Interface mutations in an antibody Fv designed against a Streptomyces peptidase inhibitor

The target was a peptidase inhibitor from Streptomyces, with the sequence: MSVAGAGNASATDTPHCPSGYFCAFEHMNFTGNVYLAAGSDASWPERINRKDSSWANAGITGPGIPAWVKVYPLNFQLGASTICLAPGREVSYLSYANDGGRSHGWYHGC

The starting Fv, numbered sequentially along its heavy (H:) and light (L:) chains, was: VH: QVQLVQSGAEVKKPGASVKVSCKAFGYTFTNADIHWVRQAPGQGLEWVGWIVPYYGQTRYAQKFQGRVTMTRDTSISTAYMELSRLRSDDTAVYYCARKPKNNRNYFDSWGQGTMVTVSS VL: DIQMTQSPSSVSASVGDRVTIACQASQYIDDDLNWYQQRPGKAPQLLIYAASYLHSGVPSRFSGSGSGTDFTLTINSLQPEDFATYYCQQGLDYPYTFGGGTKLEIK

This is the structural model for those sequences.
């Protein structure tokens, strides 16, 4: 599913995630069920918890607004993050992060 | 310019259900999450849950899980909160609030509130 | 759930005074703390997000500070329209809990 705009309008848009959200996808290459989050989530819902295979960060930067996303292998952003995505970045597959996500947080950098 | 307009006050008996609506104006409805917050008379604010209008995804506070359902109709830019098996301690003003299109959970626009009174 | 504790529960002050309201989180929330004003009979209105960032249109006499677990809202040169109840709210994790409120009464 492509949610990004066609033009050069927003630097935070991505082809597969609507602006303002982090997206995690059930299958590689941004397919399958999609999970969207505009903020941090310490305990992913069952439909995506340990079922994530691709990721997109359409986060928006601003004063006091963190726009980098880290995905964690444990609830409550515990453990070493498996992925750190800058705003505008997508990952179609990453074997050591595949099906491992349980939480994510928003940060000012990696 | 952002405005959230809620349905009118409701009086219900214990055991009934109530459905509150929240119509959004002044922004693209599917671009921002809608949260529901309630306030019992003379009390503070209590978060109930949220809905992502784009996909209809929801999260509810544990104490409401099983009794609350949040939905939306994107064709009329309207979010809904339904609370079932009402009891007297559900008497409160129910607010919808918009989370802005960014990565933090704060509420930059609030509806006017809907008073729900549960009495026998 | 993250518990938010506000103090004092109420305060009386005169126009022109400086007022400080405290908010404490039961666990580390970094800077994910927001402040709201609620006038009697009205919905809450956002004042400050991310501990210290002033929301658009909010007068500069309002300021916020803190990180971790301890946060402060300060109102400099109190005005008659500042008579209201103030709430803090953590935005880190659901349920996005609020403090119990601080009622500001103008003498």
């Amino acid at each position: 599913m492509s949610v990004a705009g066609a033009g050069n309008a927003s630097a935070t848009d991505t082809p597969h995630c609507p602006s303002g959200y982090f997206c995690a996808f059930e299958h590689m290459n941004f397919t399958g069920n999609v999970y969207l989050a505009a903020g941090s989530d310490a305990s992913w819902p069952e439909r995506i918890n340990r079922k994530d295979s691709s990721w997109a960060n359409a986060g928006i930067t601003g004063p006091g607004i963190p726009a980098w996303v880290k995905v964690y292998p444990l609830n409550f952003q515990l453990g070493a993050s498996t992925i750190c995505l800058a705003p505008g970045r997508e990952v179609s597959y990453l074997s050591y992060a595949n099906d491992g996500g349980r939480s994510h947080g928003w940060y000012h950098g990696c | 310019q952002v405005q959230l307009v809620q349905s009118g006050a409701e009086v219900k008996k214990p055991g009934a259900s109530v459905k509150v609506s929240c119509k959004a104006f002044g922004y693209t409805f599917t671009n921002a999450d809608i949260h529901w917050v309630r306030q019992a008379p003379g009390q503070g604010l209590e978060w109930v849950g949220w809905i992502v209008p784009y996909y209809g995804q929801t999260r509810y506070a544990q104490k409401f899980q099983g009794r609350v359902t949040m939905t939306r109709d994107t064709s009329i830019s309207t979010a809904y909160m339904e609370l079932s098996r009402l009891r007297s301690d559900d008497t409160a003003v129910y607010y919808c609030a918009r989370k802005p299109k960014n990565n933090r959970n704060y509420f930059d626009s609030w509806g006017q509130g809907t008073m729900v009174t549960v009495s026998s | 759930d993250i518990q938010m504790t506000q103090s004092p529960s109420s305060v009386s002050a005169s126009v022109g005074d400086r007022v400080t309201i405290a908010c404490q989180a039961s666990q580390y929330i970094d800077d994910d703390l927001n402040w709201y004003q609620q006038r009697p009979g009205k919905a809450p209105q956002l004042l400050i997000y991310a501990a210290s960032y002033l929301h658009s249109g909010v007068p500069s006499r309002f300021s916020g500070s803190g990180s971790g677990t301890d946060f402060t809202l300060t109102i400099n040169s109190l005005q008659p329209e500042d008579f209201a109840t103030y709430y803090c709210q953590q935005g880190l994790d659901y349920p996005y809990t609020f403090g119990g409120g601080t009622k500001l009464e103008i003498k």

All structures and binding effects described here were computed, not measured, and may be mistaken.

The first mutant carried H:Asn103→Ser in CDR-H3, where the asparagine hydrogen-bonded to the backbone of target Pro66 and lay against target Trp106. Predicted affinity fell sharply, and the starting design remained the template, the best design so far and the basis for the next mutant. No reliable binding pose emerged. The shorter serine may have reached the target poorly from the loop as it then stood.

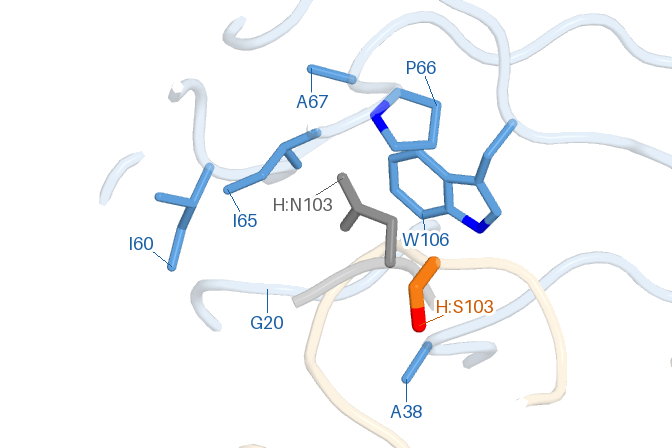
H:Asn103→Ser near target Pro66 and Trp106, with the old side chain in gray, the new one in orange and target residues in blue. The close-ups each come from a single predicted structure, whose polar contacts are dashed; only those that persist from model to model count as bonds in the text.

In CDR-L2, L:Tyr53→Val replaced a ring that rested on target Pro63 and Gly64. The result was a large fall in predicted affinity. The Fv could not be placed with confidence, perhaps because a small branched side chain cannot cover a proline and glycine segment as a flat ring does.

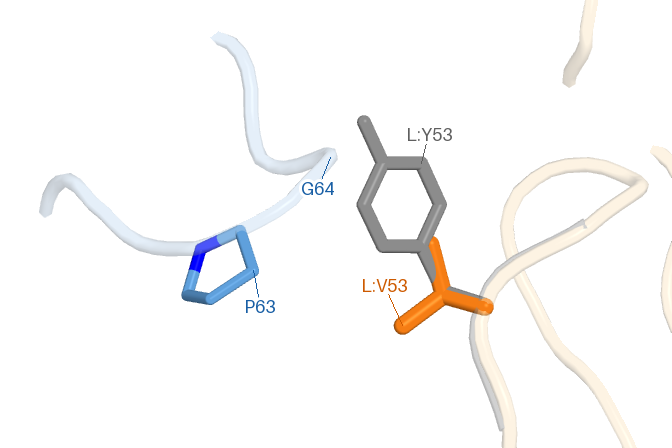
L:Tyr53→Val, overlaid on the template's pose, beside target Pro63 and Gly64.

The next mutant combined H:Tyr55→Met and H:Gln57→Ser in CDR-H2 with H:Asn103→Val. The tyrosine had contacted Val34 and Leu36 on a target strand, the glutamine had hydrogen-bonded to the backbone of that leucine, and the asparagine had engaged target Pro66 and Trp106. Predicted affinity fell steeply, and the modelled complex was uncertain. Losing an aromatic surface while shortening or removing hydrogen-bonding groups could account for this, although the individual effects could not be separated.

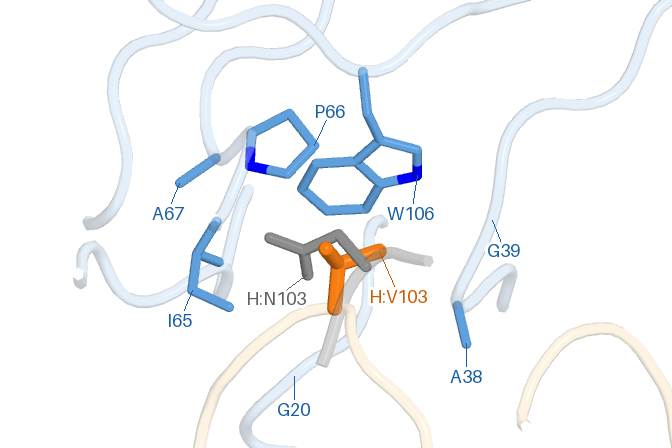
H:Asn103→Val among target Ile65, Pro66 and Trp106.

H:Arg104→Val and H:Asn105→Gln in CDR-H3 were tested with L:Asp93→Ile in CDR-L3. The arginine had hydrogen-bonded to the backbone of target Gly64 while lying along Ile65 and Pro66. The asparagine had grazed target Gly39 and Ser40, and the aspartate had sat against target Ala42, near the like charge of Asp41. Predicted affinity fell. H:Val104 kept the nonpolar contacts but lacked the hydrogen bond, and L:Ile93 found no lasting partner. These losses apparently outweighed the gains, which included hydrogen bonds from H:Gln105 to the backbone of target Ala38 and from L:Asp31 to target His108.

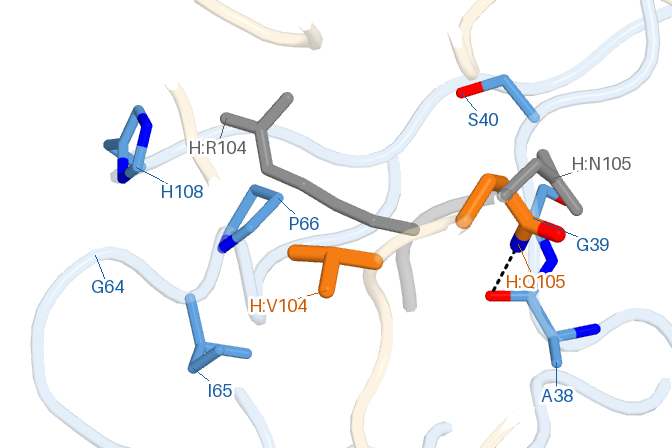
H:Arg104→Val and H:Asn105→Gln with target Ala38, Gly39, Gly64, Ile65 and Pro66.

H:Asp33→Arg in CDR-H1 was paired with H:Arg59→Lys in CDR-H2. In the template, the aspartate hydrogen-bonded to target Tyr21, while the arginine formed a salt bridge with target Asp41 and a hydrogen bond to the backbone of Ser43. Predicted affinity fell far below the template's, with no dependable pose to inspect. Arginine may have been too bulky or unsuitably charged at H:33, and lysine, though still positive, lacks the broad guanidinium group that can engage several acceptors at once.

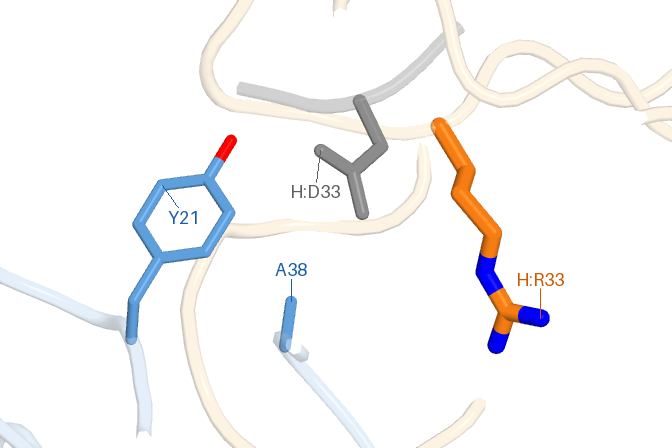
H:Asp33→Arg beside target Tyr21 and Ala38.

Another pair joined H:Ala32→Arg in CDR-H1 to L:Asp93→Asn. The alanine had only brushed target Tyr21, whereas the aspartate had contacted target Ala42 close to Asp41. Predicted affinity rose, and this mutant became the template. H:Arg32 made no persistent contact, and L:Asn93 lightly touched target Ser40 and Ala42. Relief of repulsion from target Asp41 was a plausible cause, since the amide keeps the aspartate's size without its charge, but neither mutation was tested alone.

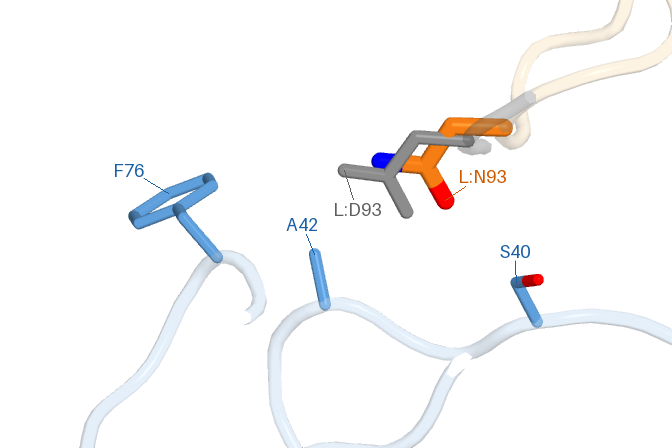
L:Asp93→Asn with target Ser40, Ala42 and Phe76.

On this template, H:Arg59→Tyr and H:Arg104→Val were combined with the framework mutation L:Tyr49→Met. The original residues supplied, respectively, the salt bridge to target Asp41 and hydrogen bonds to the backbones of target Gly64 and Pro63. A steep fall in predicted affinity followed, and the binding mode was left unresolved. None of the replacements could reproduce its predecessor's polar interaction, so the mutant was probably weakened on separate target loops at once.

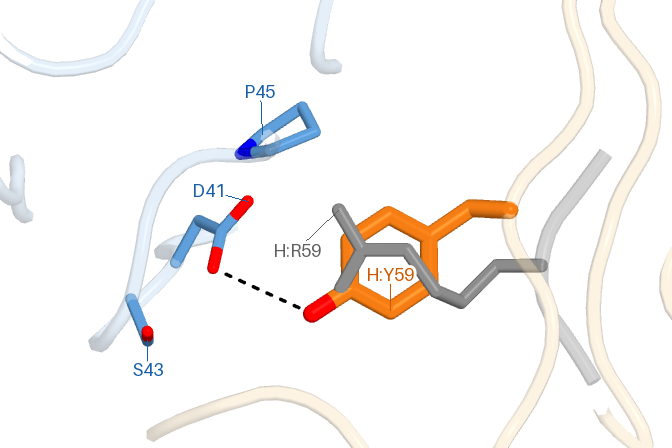
H:Arg59→Tyr near target Asp41, Ser43 and Pro45.

The single mutation H:Lys99→Val shortened a CDR-H3 residue that lay against target Ala38. Predicted affinity fell sharply. The valine scarcely reached that alanine, and the changes spread: H:Asp33 lost its packing with target Tyr21, H:Arg104 its packing with target Ile65, and L:Tyr49 its hydrogen bond to target Pro63. New hydrogen bonds from the H:Asn31 backbone to target Tyr21 and from L:Tyr96 to the backbone of target Ser40 did not compensate. The lysine thus seemed to support this particular arrangement of the interface.

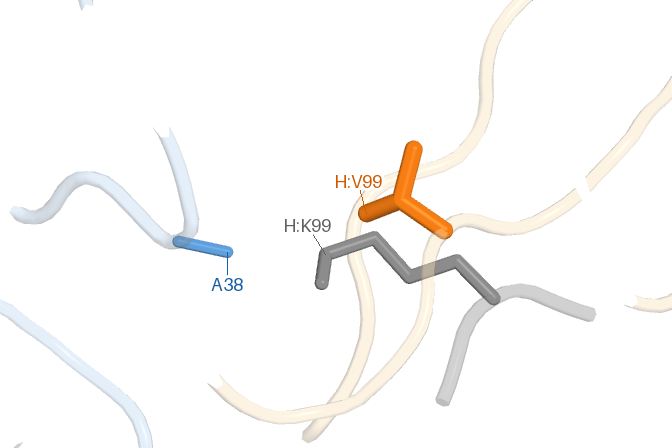
H:Lys99→Val beside target Ala38.

H:Tyr55→Ala, H:Asn103→Ser and H:Arg104→Trp were then introduced together. The tyrosine had covered target Leu36, and the two CDR-H3 residues had held the target loop from Gly64 to Pro66, along with Trp106. Predicted affinity fell by a wide margin, and no trustworthy complex was obtained. Alanine would leave the leucine uncovered, and a rigid indole might not follow the loop as a flexible arginine did.

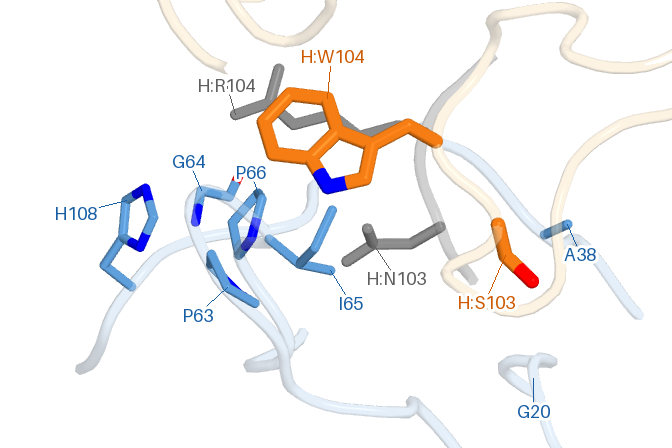
H:Asn103→Ser and H:Arg104→Trp, overlaid on the template's pose, near target Gly64, Ile65 and Pro66.

The following mutant carried H:Asp33→Gln and H:Asn105→Asp. The aspartate had both hydrogen-bonded to and rested on target Tyr21, while the asparagine had made glancing contact with target Gly39. Predicted affinity fell. H:Gln33 lay against target Ala38 instead of Tyr21, and H:Asp105 remained marginal, although contacts appeared elsewhere, including a hydrogen bond from H:Lys99 to the backbone of target Ala38. The cost may have come from the altered hold on target Tyr21 or from placing a carboxylate by a target loop that already carried Asp41.

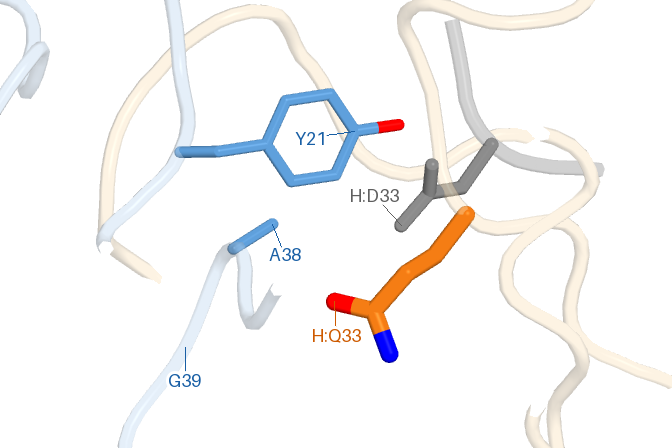
H:Asp33→Gln with target Tyr21, Ala38 and Gly39.

H:Lys99→Trp, H:Arg104→Val and L:Tyr53→Val together replaced the lysine next to target Ala38 and two residues lining the target loop from Pro63 to Pro66. The fall in predicted affinity was large, and the Fv had no well-defined position on the target. Both valines had already appeared in poorer mutants, and tryptophan may have added crowding at the base of CDR-H3.

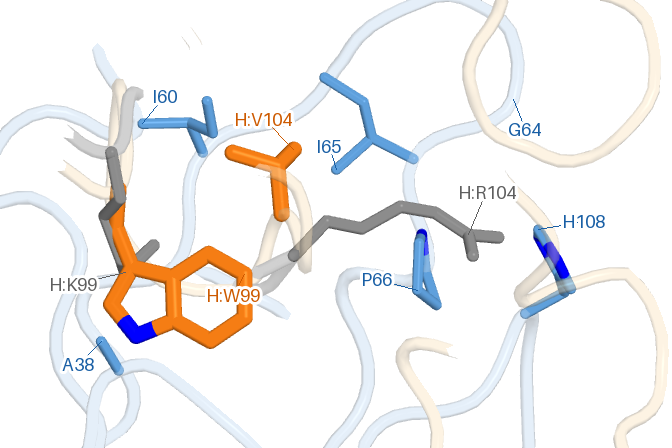
H:Arg104→Val and H:Lys99→Trp among target Ala38, Ile60, Ile65 and Pro66.

H:Asp33→Gln was next paired with H:Arg104→Gly, changing the residues that hydrogen-bonded to target Tyr21 and Gly64. Predicted affinity fell relative to the template. H:Gln33 stayed against target Tyr21 and bonded to it through its own backbone, but H:Gly104 only skimmed target Ala38 and Ile65. Despite some gains elsewhere, H:Tyr54 parted from target Pro18, and H:Lys101 from target Ser19 and Ile60. Glycine may have loosened CDR-H3 in addition to removing the arginine's contacts.

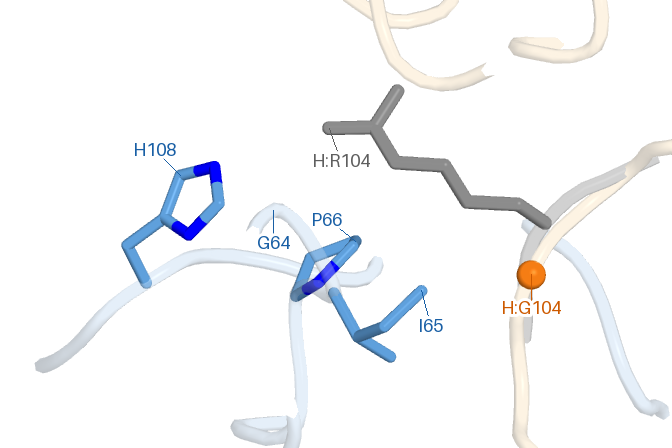
H:Arg104→Gly near target Gly64, Ile65, Pro66 and His108.

In another combination, H:Asp33→Gln accompanied H:Lys101→Pro and H:Asn103→Ser in CDR-H3. The aspartate had engaged target Tyr21, the lysine target Ser19 and Ile60, and the asparagine target Pro66 and Trp106. Predicted affinity rose, and all three mutations passed into the template. H:Gln33 touched target Tyr21 and Ala38 only lightly, H:Pro101 retained the contact with target Ile60, and H:Ser103 preserved the asparagine's hydrogen bond and packing. These contacts did not explain the gain. Proline may have stiffened the loop in a shape that accommodated the serine, which had been so costly alone, but no mutant isolated that effect.

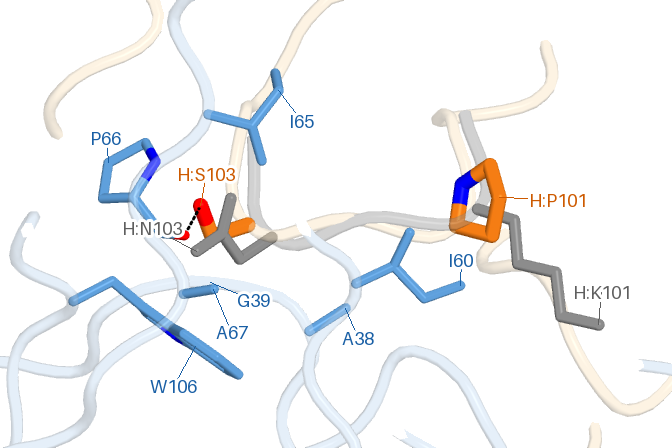
H:Asn103→Ser and H:Lys101→Pro with target Ile60, Pro66 and Trp106.

H:Lys99→Val was then combined with L:Leu92→Phe in CDR-L3. The lysine still rested on target Ala38, while the leucine had no stable contact with the target. Predicted affinity rose, making this mutant the template. The pose shifted, with L:Phe92 lying against target Ala42 and Phe76 and H:Val99 making no sustained contact. The backbones of H:Thr30 and H:Arg32 gained hydrogen bonds to target Tyr21, and H:Gln33 bonded to the backbone of target Ala38. In exchange, H:Ser103 left target Pro66 and Trp106, and H:Arg104 lost its bond to target Gly64. Since the valine alone had been harmful in an earlier template, the new aromatic contact may have favored a pose that no longer needed the lysine, though the intervening mutations could also have mattered.

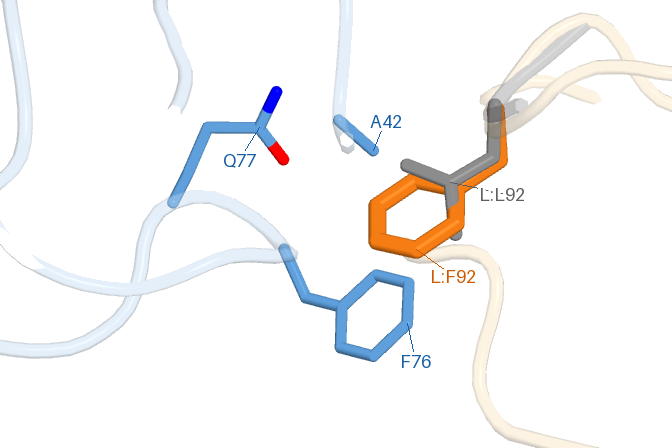
L:Leu92→Phe near target Ala42, Phe76 and Gln77, with the previous binder overlaid on the new pose.

In CDR-L1, L:Asp30→Asn neutralized a residue that made no consistent contact with the target. Predicted affinity rose, and the mutation was kept. The asparagine had no regular partner either, so direct contacts offered no explanation, although a longer-range electrostatic effect was possible.

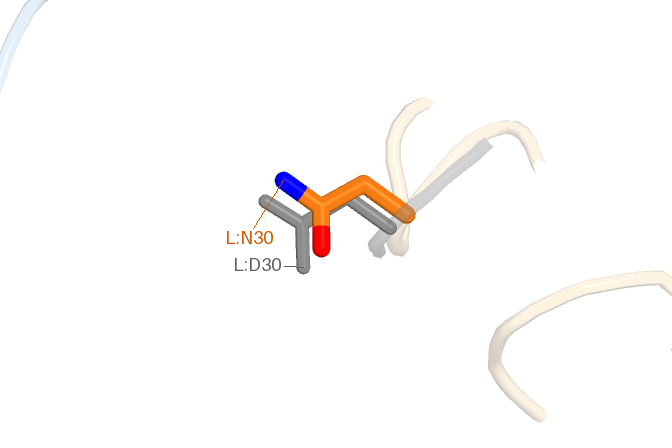
L:Asp30→Asn, with no target residue close enough to be drawn.

This mutant was the best design overall, with a confidently modelled interface and a predicted affinity far above that of the starting Fv. It carried H:Ala32→Arg, H:Asp33→Gln, H:Lys99→Val, H:Lys101→Pro, H:Asn103→Ser, L:Asp30→Asn, L:Leu92→Phe and L:Asp93→Asn.

Its sequence was: VH: QVQLVQSGAEVKKPGASVKVSCKAFGYTFTNRQIHWVRQAPGQGLEWVGWIVPYYGQTRYAQKFQGRVTMTRDTSISTAYMELSRLRSDDTAVYYCARVPPNSRNYFDSWGQGTMVTVSS VL: DIQMTQSPSSVSASVGDRVTIACQASQYINDDLNWYQQRPGKAPQLLIYAASYLHSGVPSRFSGSGSGTDFTLTINSLQPEDFATYYCQQGFNYPYTFGGGTKLEIK

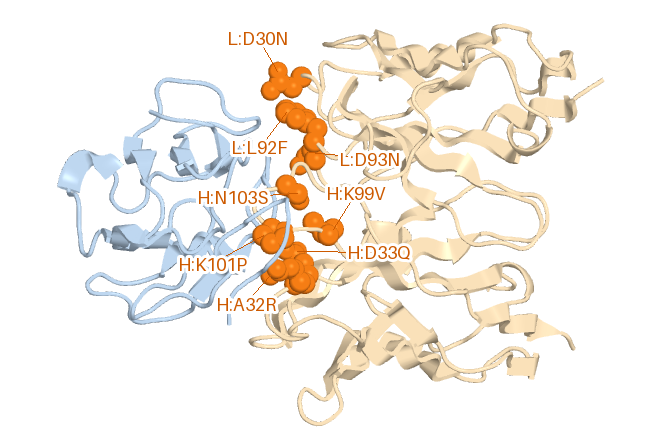
The final complex, with the target in pale blue, the binder in pale orange and side chains that differ from the start as orange spheres.

Taken together, the predictions favored a binder that covered the target's nonpolar patches and hydrogen-bonded to its exposed backbone. In the final model, H:Val52, H:Tyr54 and H:Tyr55 supplied hydrophobic and aromatic surface over target Pro18, Tyr21, Val34 and Leu36, while H:Pro101 met target Gly20 and Ile60, and L:Phe92 met target Ala42 and Phe76. Neutral amides suited the backbone sites: H:Gln33 at target Ala38, H:Gln57 at target Val34, H:Asn102 at target Ile60 and Pro66, and H:Asn105 at target Ser40. The main chain of CDR-H1 bonded to target Tyr21 and that of CDR-H3 to target Ala38 and Ser40, suggesting that loop shape also mattered. Around target Asp41, the favored arrangement was an arginine at H:59 for the salt bridge and an uncharged asparagine at L:93, bonded to target Ser43. Asparagine was also preferred to aspartate at L:30.

The predictions disfavored valine at L:53, as well as combinations that removed the ring of H:Tyr55, replaced H:Arg59 or H:Arg104, placed very large residues at H:33 or H:99, or added an acid at H:105. All of these were tested before the pose shifted. Serine at H:103 and valine at H:99 were disfavored as lone changes yet belonged to the best design, so their predicted value depended on the mutations that accompanied them.